Side-chain swaps in a minibinder against a DUF3168 protein

The target is a DUF3168 domain-containing protein from Azospirillum.

Target sequence: MATPYGSAAELETLFGILEAGWAQRHPVIPIAKPWGEKLDIDTVCKDPVTGAAKPYIRLSRKAAGGQPLEMGVVNVGSTGLALVDVFVPEADGAPQAALYGDEVLADFATFFREPGLLALRSMVYTDVGPDGRGWYQGSVTVTFLRQTIY

Starting minibinder sequence: GYKFEKFSDGSLVPADIDYDPEKNKAVVDMEGVDIRQVRAVQDGGNVIVIVTDKDDNQYFVIIDN

Here is the predicted structure of the unmutated complex.
């Protein structure tokens, strides 16, 4: 039986944040996952006639190292990282990317209001800019700890 | 040097970083990688440097600031 607090449960938890928030508000804006079938951006996120970009977001994760509940010292190796990149059509630009970024920040803030085995360290939205593919990119960066009971 | 971790598989890629804390900007030289984008995110006393290459692979390192 896989432990509910291991690296796989961590990834499912992070994706669950987006499923509970973003996916409910935007069922037609896909989330590219770091596992399973890759999202085919050129088919799913472009108008099939004009080639015009459509929005999507992407979740990337670096697993946290386990942190015993009795330890208070955080080191770099134990910190988990979640990136939620927001891609909007380039013409929609920074205002639209920031609005979507704020939504993602709120989803993570809502999740971290409840105590659990993932503990928030930081989260921030950053404009990234045009990505050279027809999108404007923003990014939400979340750092967190995963507490493991040994 | 620094070793960036590739998000997709955890492999480590050596690189040089020139980070300017006043501008929160990093210049990264990663041998054998066509870098498309470099960004830096302040995280308390640390900086997360994220590289995206021309094939949309992402790499990161966390460094002391």
């Amino acid at each position: 039986m896989a432990t509910p607090y291991g690296s796989a449960a961590e990834l499912e938890t992070l994706f669950g944040i987006l499923e509970a928030g973003w996916a409910q508000r935007h069922p037609v804006i896909p989330i590219a996952k770091p596992w399973g079938e890759k999202l085919d951006i050129d088919t799913v996120c472009k108008d099939p006639v004009t080639g015009a970009a459509k929005p999507y977001i992407r979740l990337s994760r670096k697993a946290a190292g386990g942190q015993p509940l009795e330890m208070g010292v955080v080191n770099v190796g134990s910190t988990g990282l979640a990136l939620v990149d927001v891609f909007v059509p380039e013409a929609d630009g920074a205002p639209q990317a920031a609005l979507y970024g704020d939504e993602v920040l709120a989803d993570f803030a809502t999740f971290f209001r409840e105590p659990g085995l993932l503990a928030l360290r930081s989260m921030v939205y950053t404009d990234v800019g045009p990505d050279g593919r027809g999108w404007y990119q923003g990014s939400v960066t979340v750092t967190f700890l995963r507490q493991t009971i040994y | 040097g620094y070793k960036f971790e590739k998000f997709s598989d955890g492999s480590l890629v050596p690189a040089d970083i020139d980070y300017d804390p006043e501008k929160n900007k990093a210049v990264v030289d990663m041998e054998g990688v066509d870098i498309r984008q470099v960004r830096a995110v302040q995280d308390g006393g640390n900086v997360i440097v994220i590289v995206t290459d021309k094939d949309d692979n992402q790499y990161f390192v966390i460094i002391d600031n």

Every structure here is a computed model and every binding outcome a prediction drawn from it, with nothing measured.

The first design is R39H/D64P. Binder Arg39, on strand 4, forms a salt bridge with target Asp85, lies against Val128 and hydrogen-bonds to Ser139, while binder Asp64 has no lasting contact. If these swaps are made, binding is predicted to be far better, and the design becomes the baseline. His39 rests against target Val128 and Ser139 without the salt bridge. A compact ring may suit this site better than a long cation, though this design cannot separate the swaps.

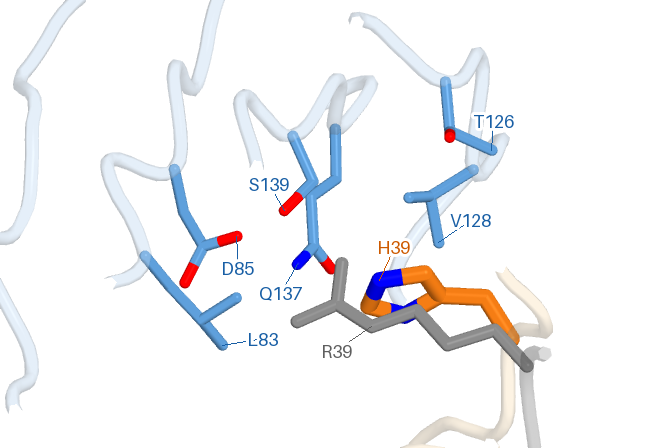
R39H, with the old side chain gray, the new one orange and target residues, including Asp85, Val128 and Ser139, blue. The close-ups each come from a single predicted structure, whose polar contacts are dashed; some don't hold up in repeat predictions, and the text doesn't count them.

Q58P changes binder Gln58, on strand 6, which hydrogen-bonds to target Ser60 and Asp85. The variant's predicted affinity comes out ahead, so the baseline is now R39H/Q58P/D64P. Pro58 sits against target Arg58, binder Thr52 gains a hydrogen bond to that arginine, and binder Asp56 meets target Ile41. Proline often disrupts strands, but here its rigidity may help settle the binder around Arg58.

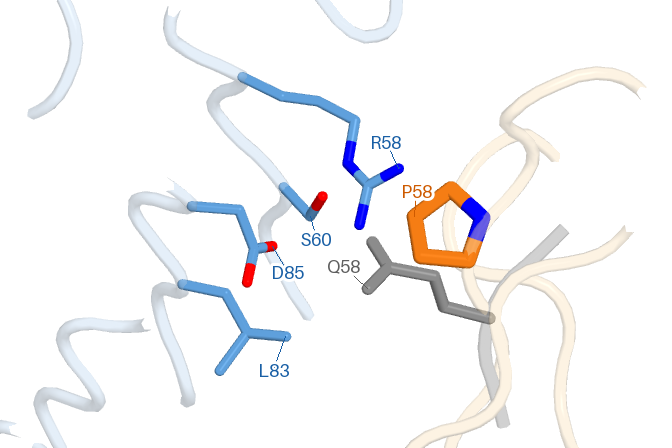
Q58P beside target Arg58, Ser60, Leu83 and Asp85.

D56A replaces binder Asp56, which forms a salt bridge with target Arg58, hydrogen-bonds to Tyr56 and touches Ile41. The model says the swap greatly weakens the interface. Ala56 touches target Phe87 and holds Arg58 through a backbone hydrogen bond. Losing the carboxylate that paired with the arginine is the likely cost.

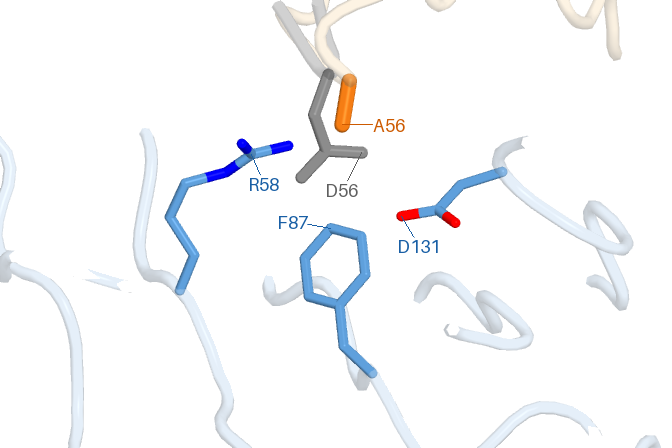
D56A near target Arg58, Phe87 and Asp131, with the old binder overlaid on the new pose.

H39R restores arginine in place of binder His39, which contacts target Val128 and now hydrogen-bonds to Ser139. The swap is expected to weaken binding sharply. The binder cannot be placed reliably, so there are no new contacts to interpret. The comparison does isolate position 39, showing that histidine is preferred in this baseline.

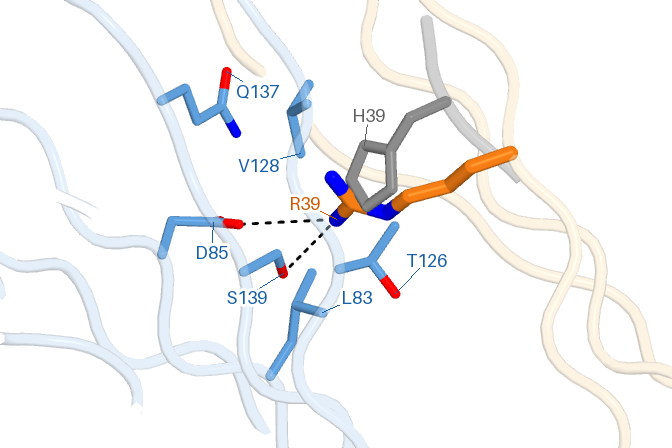
H39R near target Asp85, Val128 and Ser139.

I48Y alters binder Ile48, which rests against target Leu81 from strand 5. If this swap is made, modelled binding is poorer. Tyr48 keeps target Leu81 and reaches Thr143, but binder Phe60 loses its own contact with that leucine. The larger ring may disturb the nonpolar packing next to it.

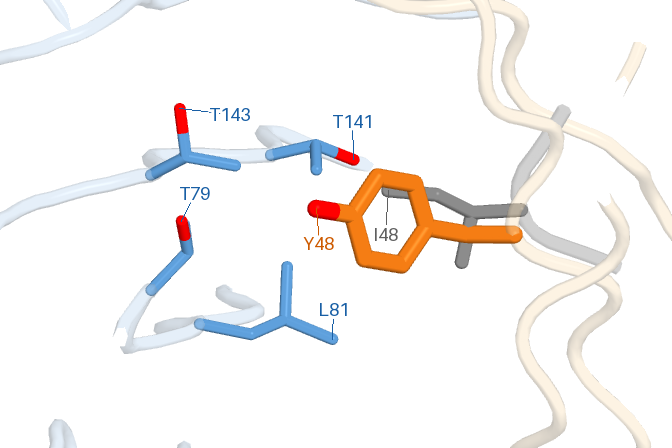
I48Y among target Thr79, Leu81, Thr141 and Thr143.

Q37G/D56F changes binder Gln37, which touches target Val128 and hydrogen-bonds to the Pro130 backbone, along with binder Asp56, the partner of target Arg58. Set against the baseline, predicted affinity comes out far behind. Gly37 only grazes Val128, while Phe56 lies against target Phe87, Asp131 and Arg133. The missing salt bridge could explain the drop, as with D56A, though glycine may contribute.

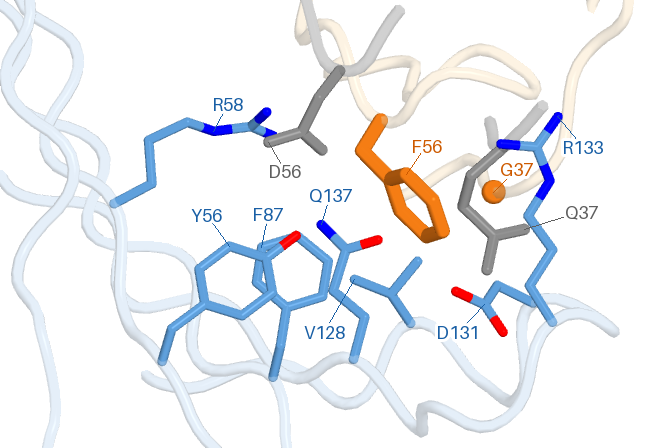
Q37G/D56F with target Arg58, Phe87, Val128, Asp131 and Arg133.

H39R/P58Q replaces binder His39, at target Val128 and Ser139, and binder Pro58, at target Arg58. The model says the pair leaves a much weaker interface. The binder shifts, Gln58 bonds to target Ser60, and Arg39 regains its salt bridge with target Asp85 but lies close to Arg58. Repulsion between the arginines may add to the cost of losing proline.

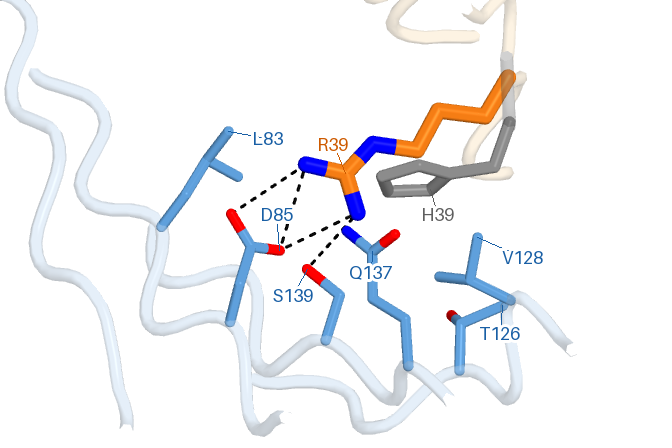
The H39R swap of this pair, with target Asp85, Val128 and Ser139.

D56L/N57Q alters neighbors on the binder: Asp56, paired with target Arg58, and Asn57, hydrogen-bonded to target Lys38. The swaps are expected to weaken binding greatly. Leu56 touches target Arg133 and bonds to Arg58 through its backbone, while Gln57 finds no stable partner. Leucine roughly matches aspartate in shape, which points to the lost charge, although the loss at position 57 may also count.

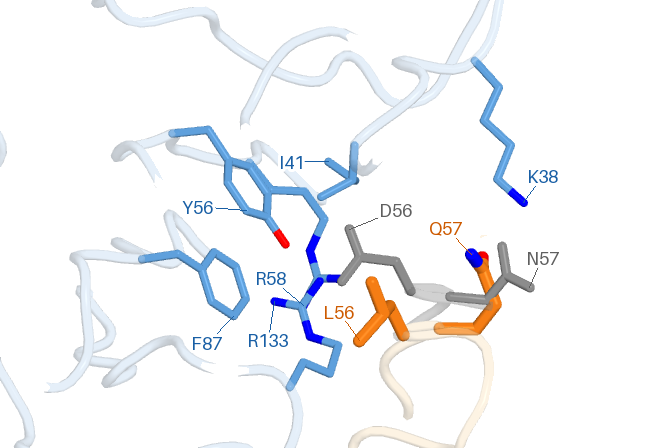
D56L/N57Q near target Lys38, Tyr56, Arg58 and Arg133.

V27E puts an acid on strand 3, where binder Val27 has no persistent contact with the target. If it is made, predicted binding is comparable, and the baseline stays. Glu27 also makes no lasting contact, which probably explains why the added charge matters so little.

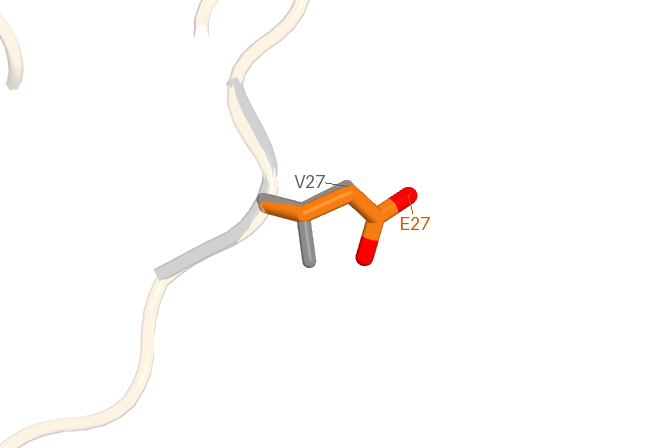
V27E, with no target residue near enough to draw.

D55A/F60W changes binder Asp55, a loop residue whose backbone bonds to target Lys38, and binder Phe60, which lies against target Lys62 and Leu81. Computed affinity comes out even with the baseline, and neither swap is kept. The binder shifts, Ala55 only brushes Lys38, and Trp60 adds target Gln67 to the old contacts. Binder Asp56 loses target Ile41 and its bond to Tyr56 but keeps its salt bridge. The swaps may each be tolerated, or they may cancel.

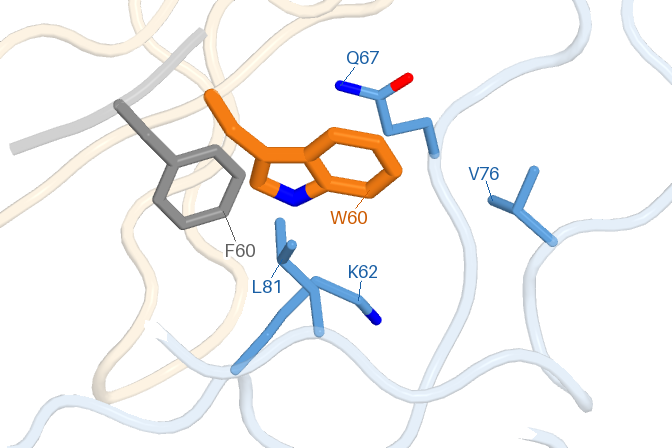
F60W beside target Lys62, Gln67, Val76 and Leu81.

G10D/H39Q replaces binder Gly10, which has no regular target partner, and binder His39, at target Val128 and Ser139. The model says these swaps weaken the interface severely. Asp10 gains a salt bridge with target Lys62, but Gln39 only skims the surface around the histidine's site. A flexible amide probably fits less snugly than the ring, though a cost from Asp10 cannot be excluded.

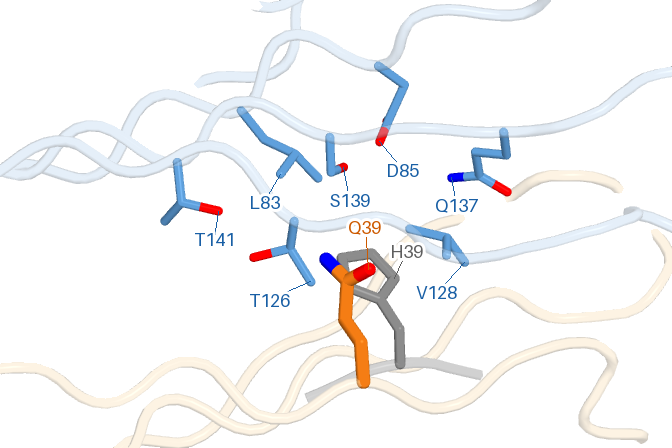
H39Q over target Leu83, Thr126, Val128, Ser139 and Thr141.

D55M changes binder Asp55, with its backbone hydrogen bond to target Lys38. The swap is expected to leave binding about as it is, and is not carried forward. Met55 makes the same bond, and a main-chain contact plausibly depends little on the side chain.

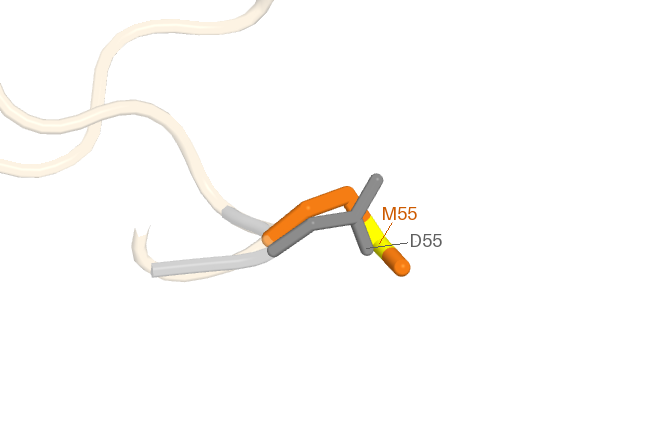
D55M, with no target residue within drawing range.

R36K/P58D alters binder Arg36, which leans on target Arg133 and lies near the similarly charged Arg58, and binder Pro58, which touches that same Arg58. If both swaps are made, binding is predicted to be far poorer. The model finds no dependable arrangement for the complex, so contacts cannot explain the result or assign it to either swap.

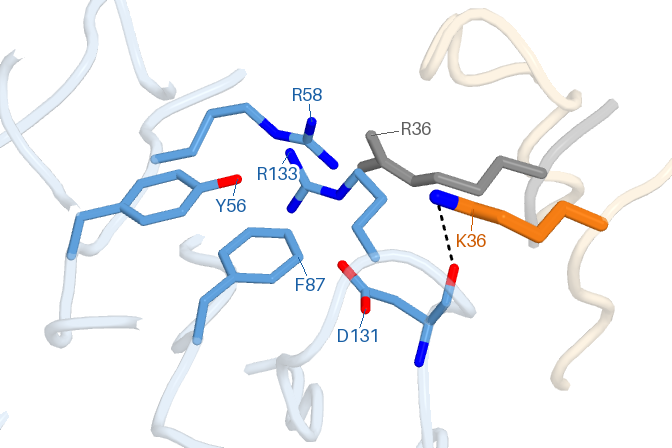
R36K near target Arg58, Asp131 and Arg133.

I50V trims binder Ile50, on strand 5, where it meets target Leu83. The variant's modelled affinity comes out level with the baseline, which keeps isoleucine. Val50 still reaches Leu83, so the smaller branched side chain appears sufficient.

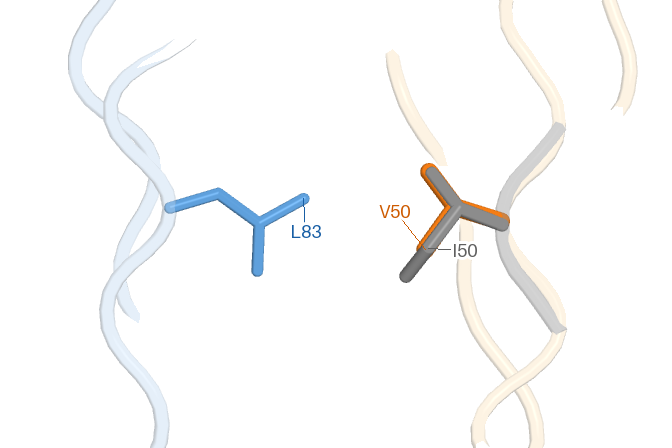
I50V next to target Leu83.

R36Q/V41Y changes binder Arg36, beside target Arg58 and Arg133, and binder Val41, which touches target Thr141. The model says the pair weakens the interface greatly. Gln36 hydrogen-bonds to Arg133, and Tyr41 keeps Thr141 while adding target Val124 and a bond to Ser122. These contacts look favorable and do not explain the loss, and neither swap is tested alone.

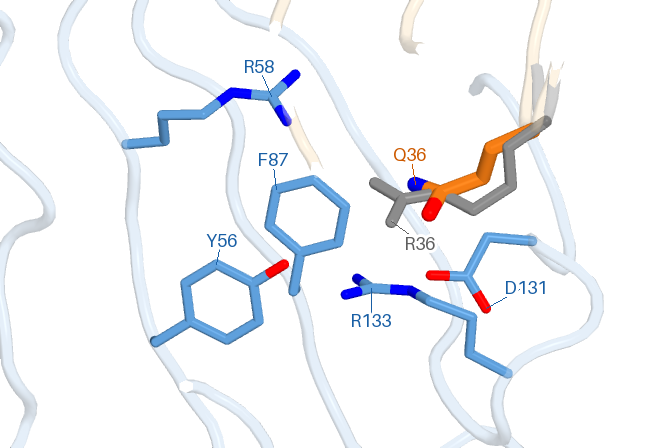
R36Q with target Arg58, Phe87, Asp131 and Arg133.

H39R/N57D replaces binder His39, at target Val128 and Ser139, and binder Asn57, bonded to target Lys38. The swaps are expected to weaken binding by a wide margin. Asp57 forms a salt bridge with Lys38 and Arg39 with target Asp85, but Arg39 again approaches target Arg58, which loses its bond to binder Thr52. Since H39R alone is so costly, it is the likelier cause.

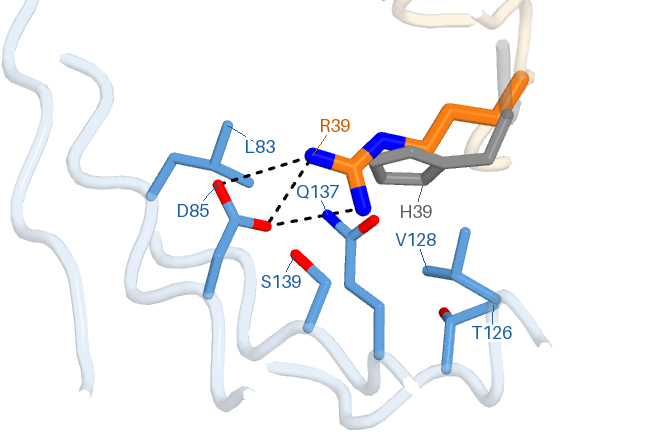
H39R alongside target Asp85, Val128, Gln137 and Ser139.

F7Y adds a hydroxyl to binder Phe7, a loop residue nestled against target Ser60, Arg61, Leu81 and Leu83. If it is made, computed binding is far poorer. Tyr7 touches target Ser60, Arg61 and Lys62 but no longer the leucines. The polar hydroxyl probably suits that nonpolar patch badly and displaces the ring.

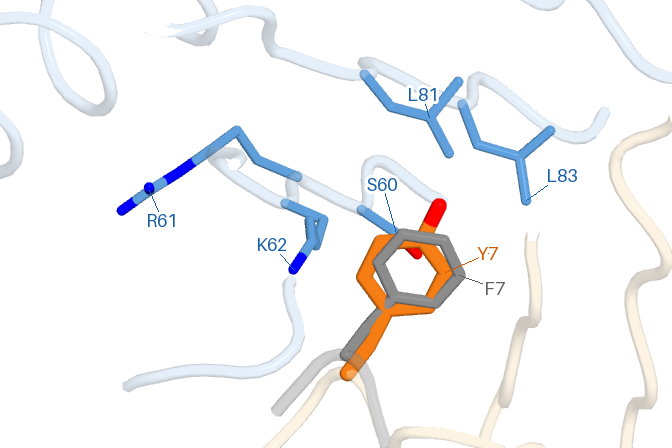
F7Y among target Ser60, Arg61, Lys62, Leu81 and Leu83.

D56N removes the charge from binder Asp56, which contacts target Ile41, Tyr56 and Arg58. Set against the baseline, predicted affinity comes out behind. Asn56 hydrogen-bonds to target Asp131 and, through its own backbone, to Arg58, but the salt bridge is gone. With size nearly unchanged, this suggests that charge matters, while the retained polarity may explain why the loss is smaller than with alanine.

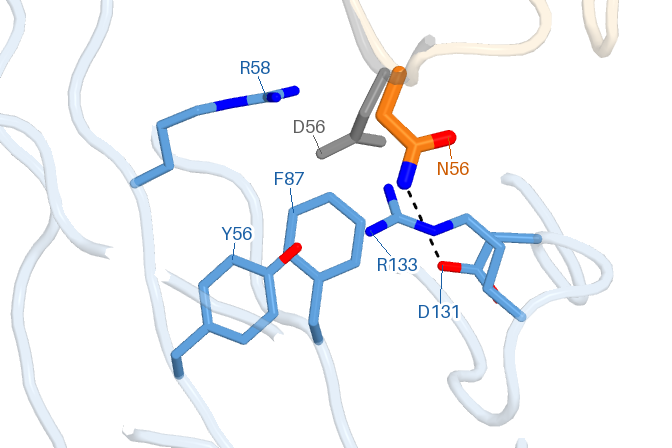
D56N near target Tyr56, Arg58 and Asp131, with the old binder overlaid on the new pose.

D56E/F60Y lengthens binder Asp56, the partner of target Ile41, Tyr56 and Arg58, and adds a hydroxyl to binder Phe60, at target Lys62 and Leu81. The model says the pair weakens the interface. Glu56 bonds to Tyr56 and forms salt bridges with target Arg58 and Arg133, and Tyr60 keeps the old ring's contacts. However, binder Asn57 loses target Lys38, and binder Pro58 leaves Arg58. The longer acid may nudge its neighbors out of place, though Tyr60 could share the cost.

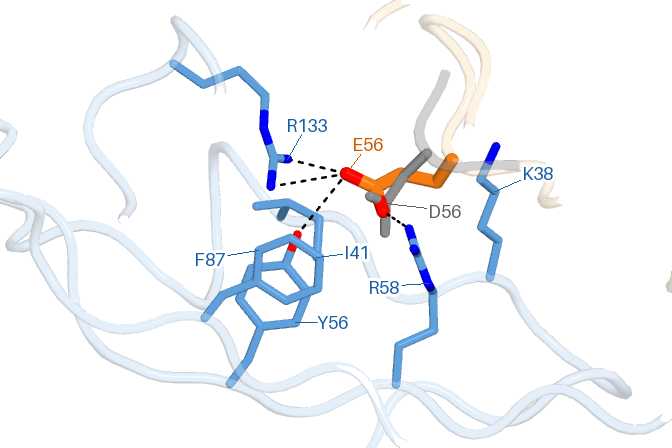
D56E with target Lys38, Tyr56, Arg58 and Arg133.

The best design overall is R39H/Q58P/D64P, which has a confidently modelled interface and is predicted to bind far better than the start.

Its sequence is: GYKFEKFSDGSLVPADIDYDPEKNKAVVDMEGVDIRQVHAVQDGGNVIVIVTDKDDNPYFVIIPN

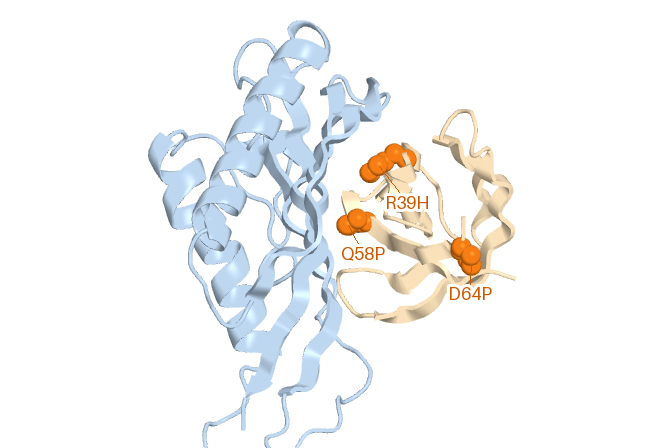
The whole final complex, with the target pale blue, the binder pale orange and the side chains changed by R39H/Q58P/D64P as orange spheres.

The predictions favor a binder that fits closely around target Arg58. Binder position 56 does best with aspartate, a short acid that pairs with this arginine, supported by Thr52 and by proline in preference to glutamine at 58. Binder Asn57 and the backbone at 55 hold target Lys38 nearby. At binder position 39, the predictions favor histidine against target Val128 and Ser139. Pro64 is carried along, but its own contribution is never isolated.

On target Leu81 and Leu83, the predictions favor nonpolar binder side chains: phenylalanine at 7, isoleucine at 48, isoleucine or valine at 50, and an aromatic ring such as phenylalanine at 60. Binder Arg36, Gln37 and Val41 are sensible to keep, although they are changed only in pairs, and the salt bridge from binder Asp43 to target Arg121 goes untested. Binder positions 27 and 55 tolerate the swaps tried.

The changes to avoid in the binder are arginine at 39, an uncharged residue at 56, and tyrosine at 7 or 48. In these models, an added salt bridge or a larger ring does not make up for disturbing a contact that already fits.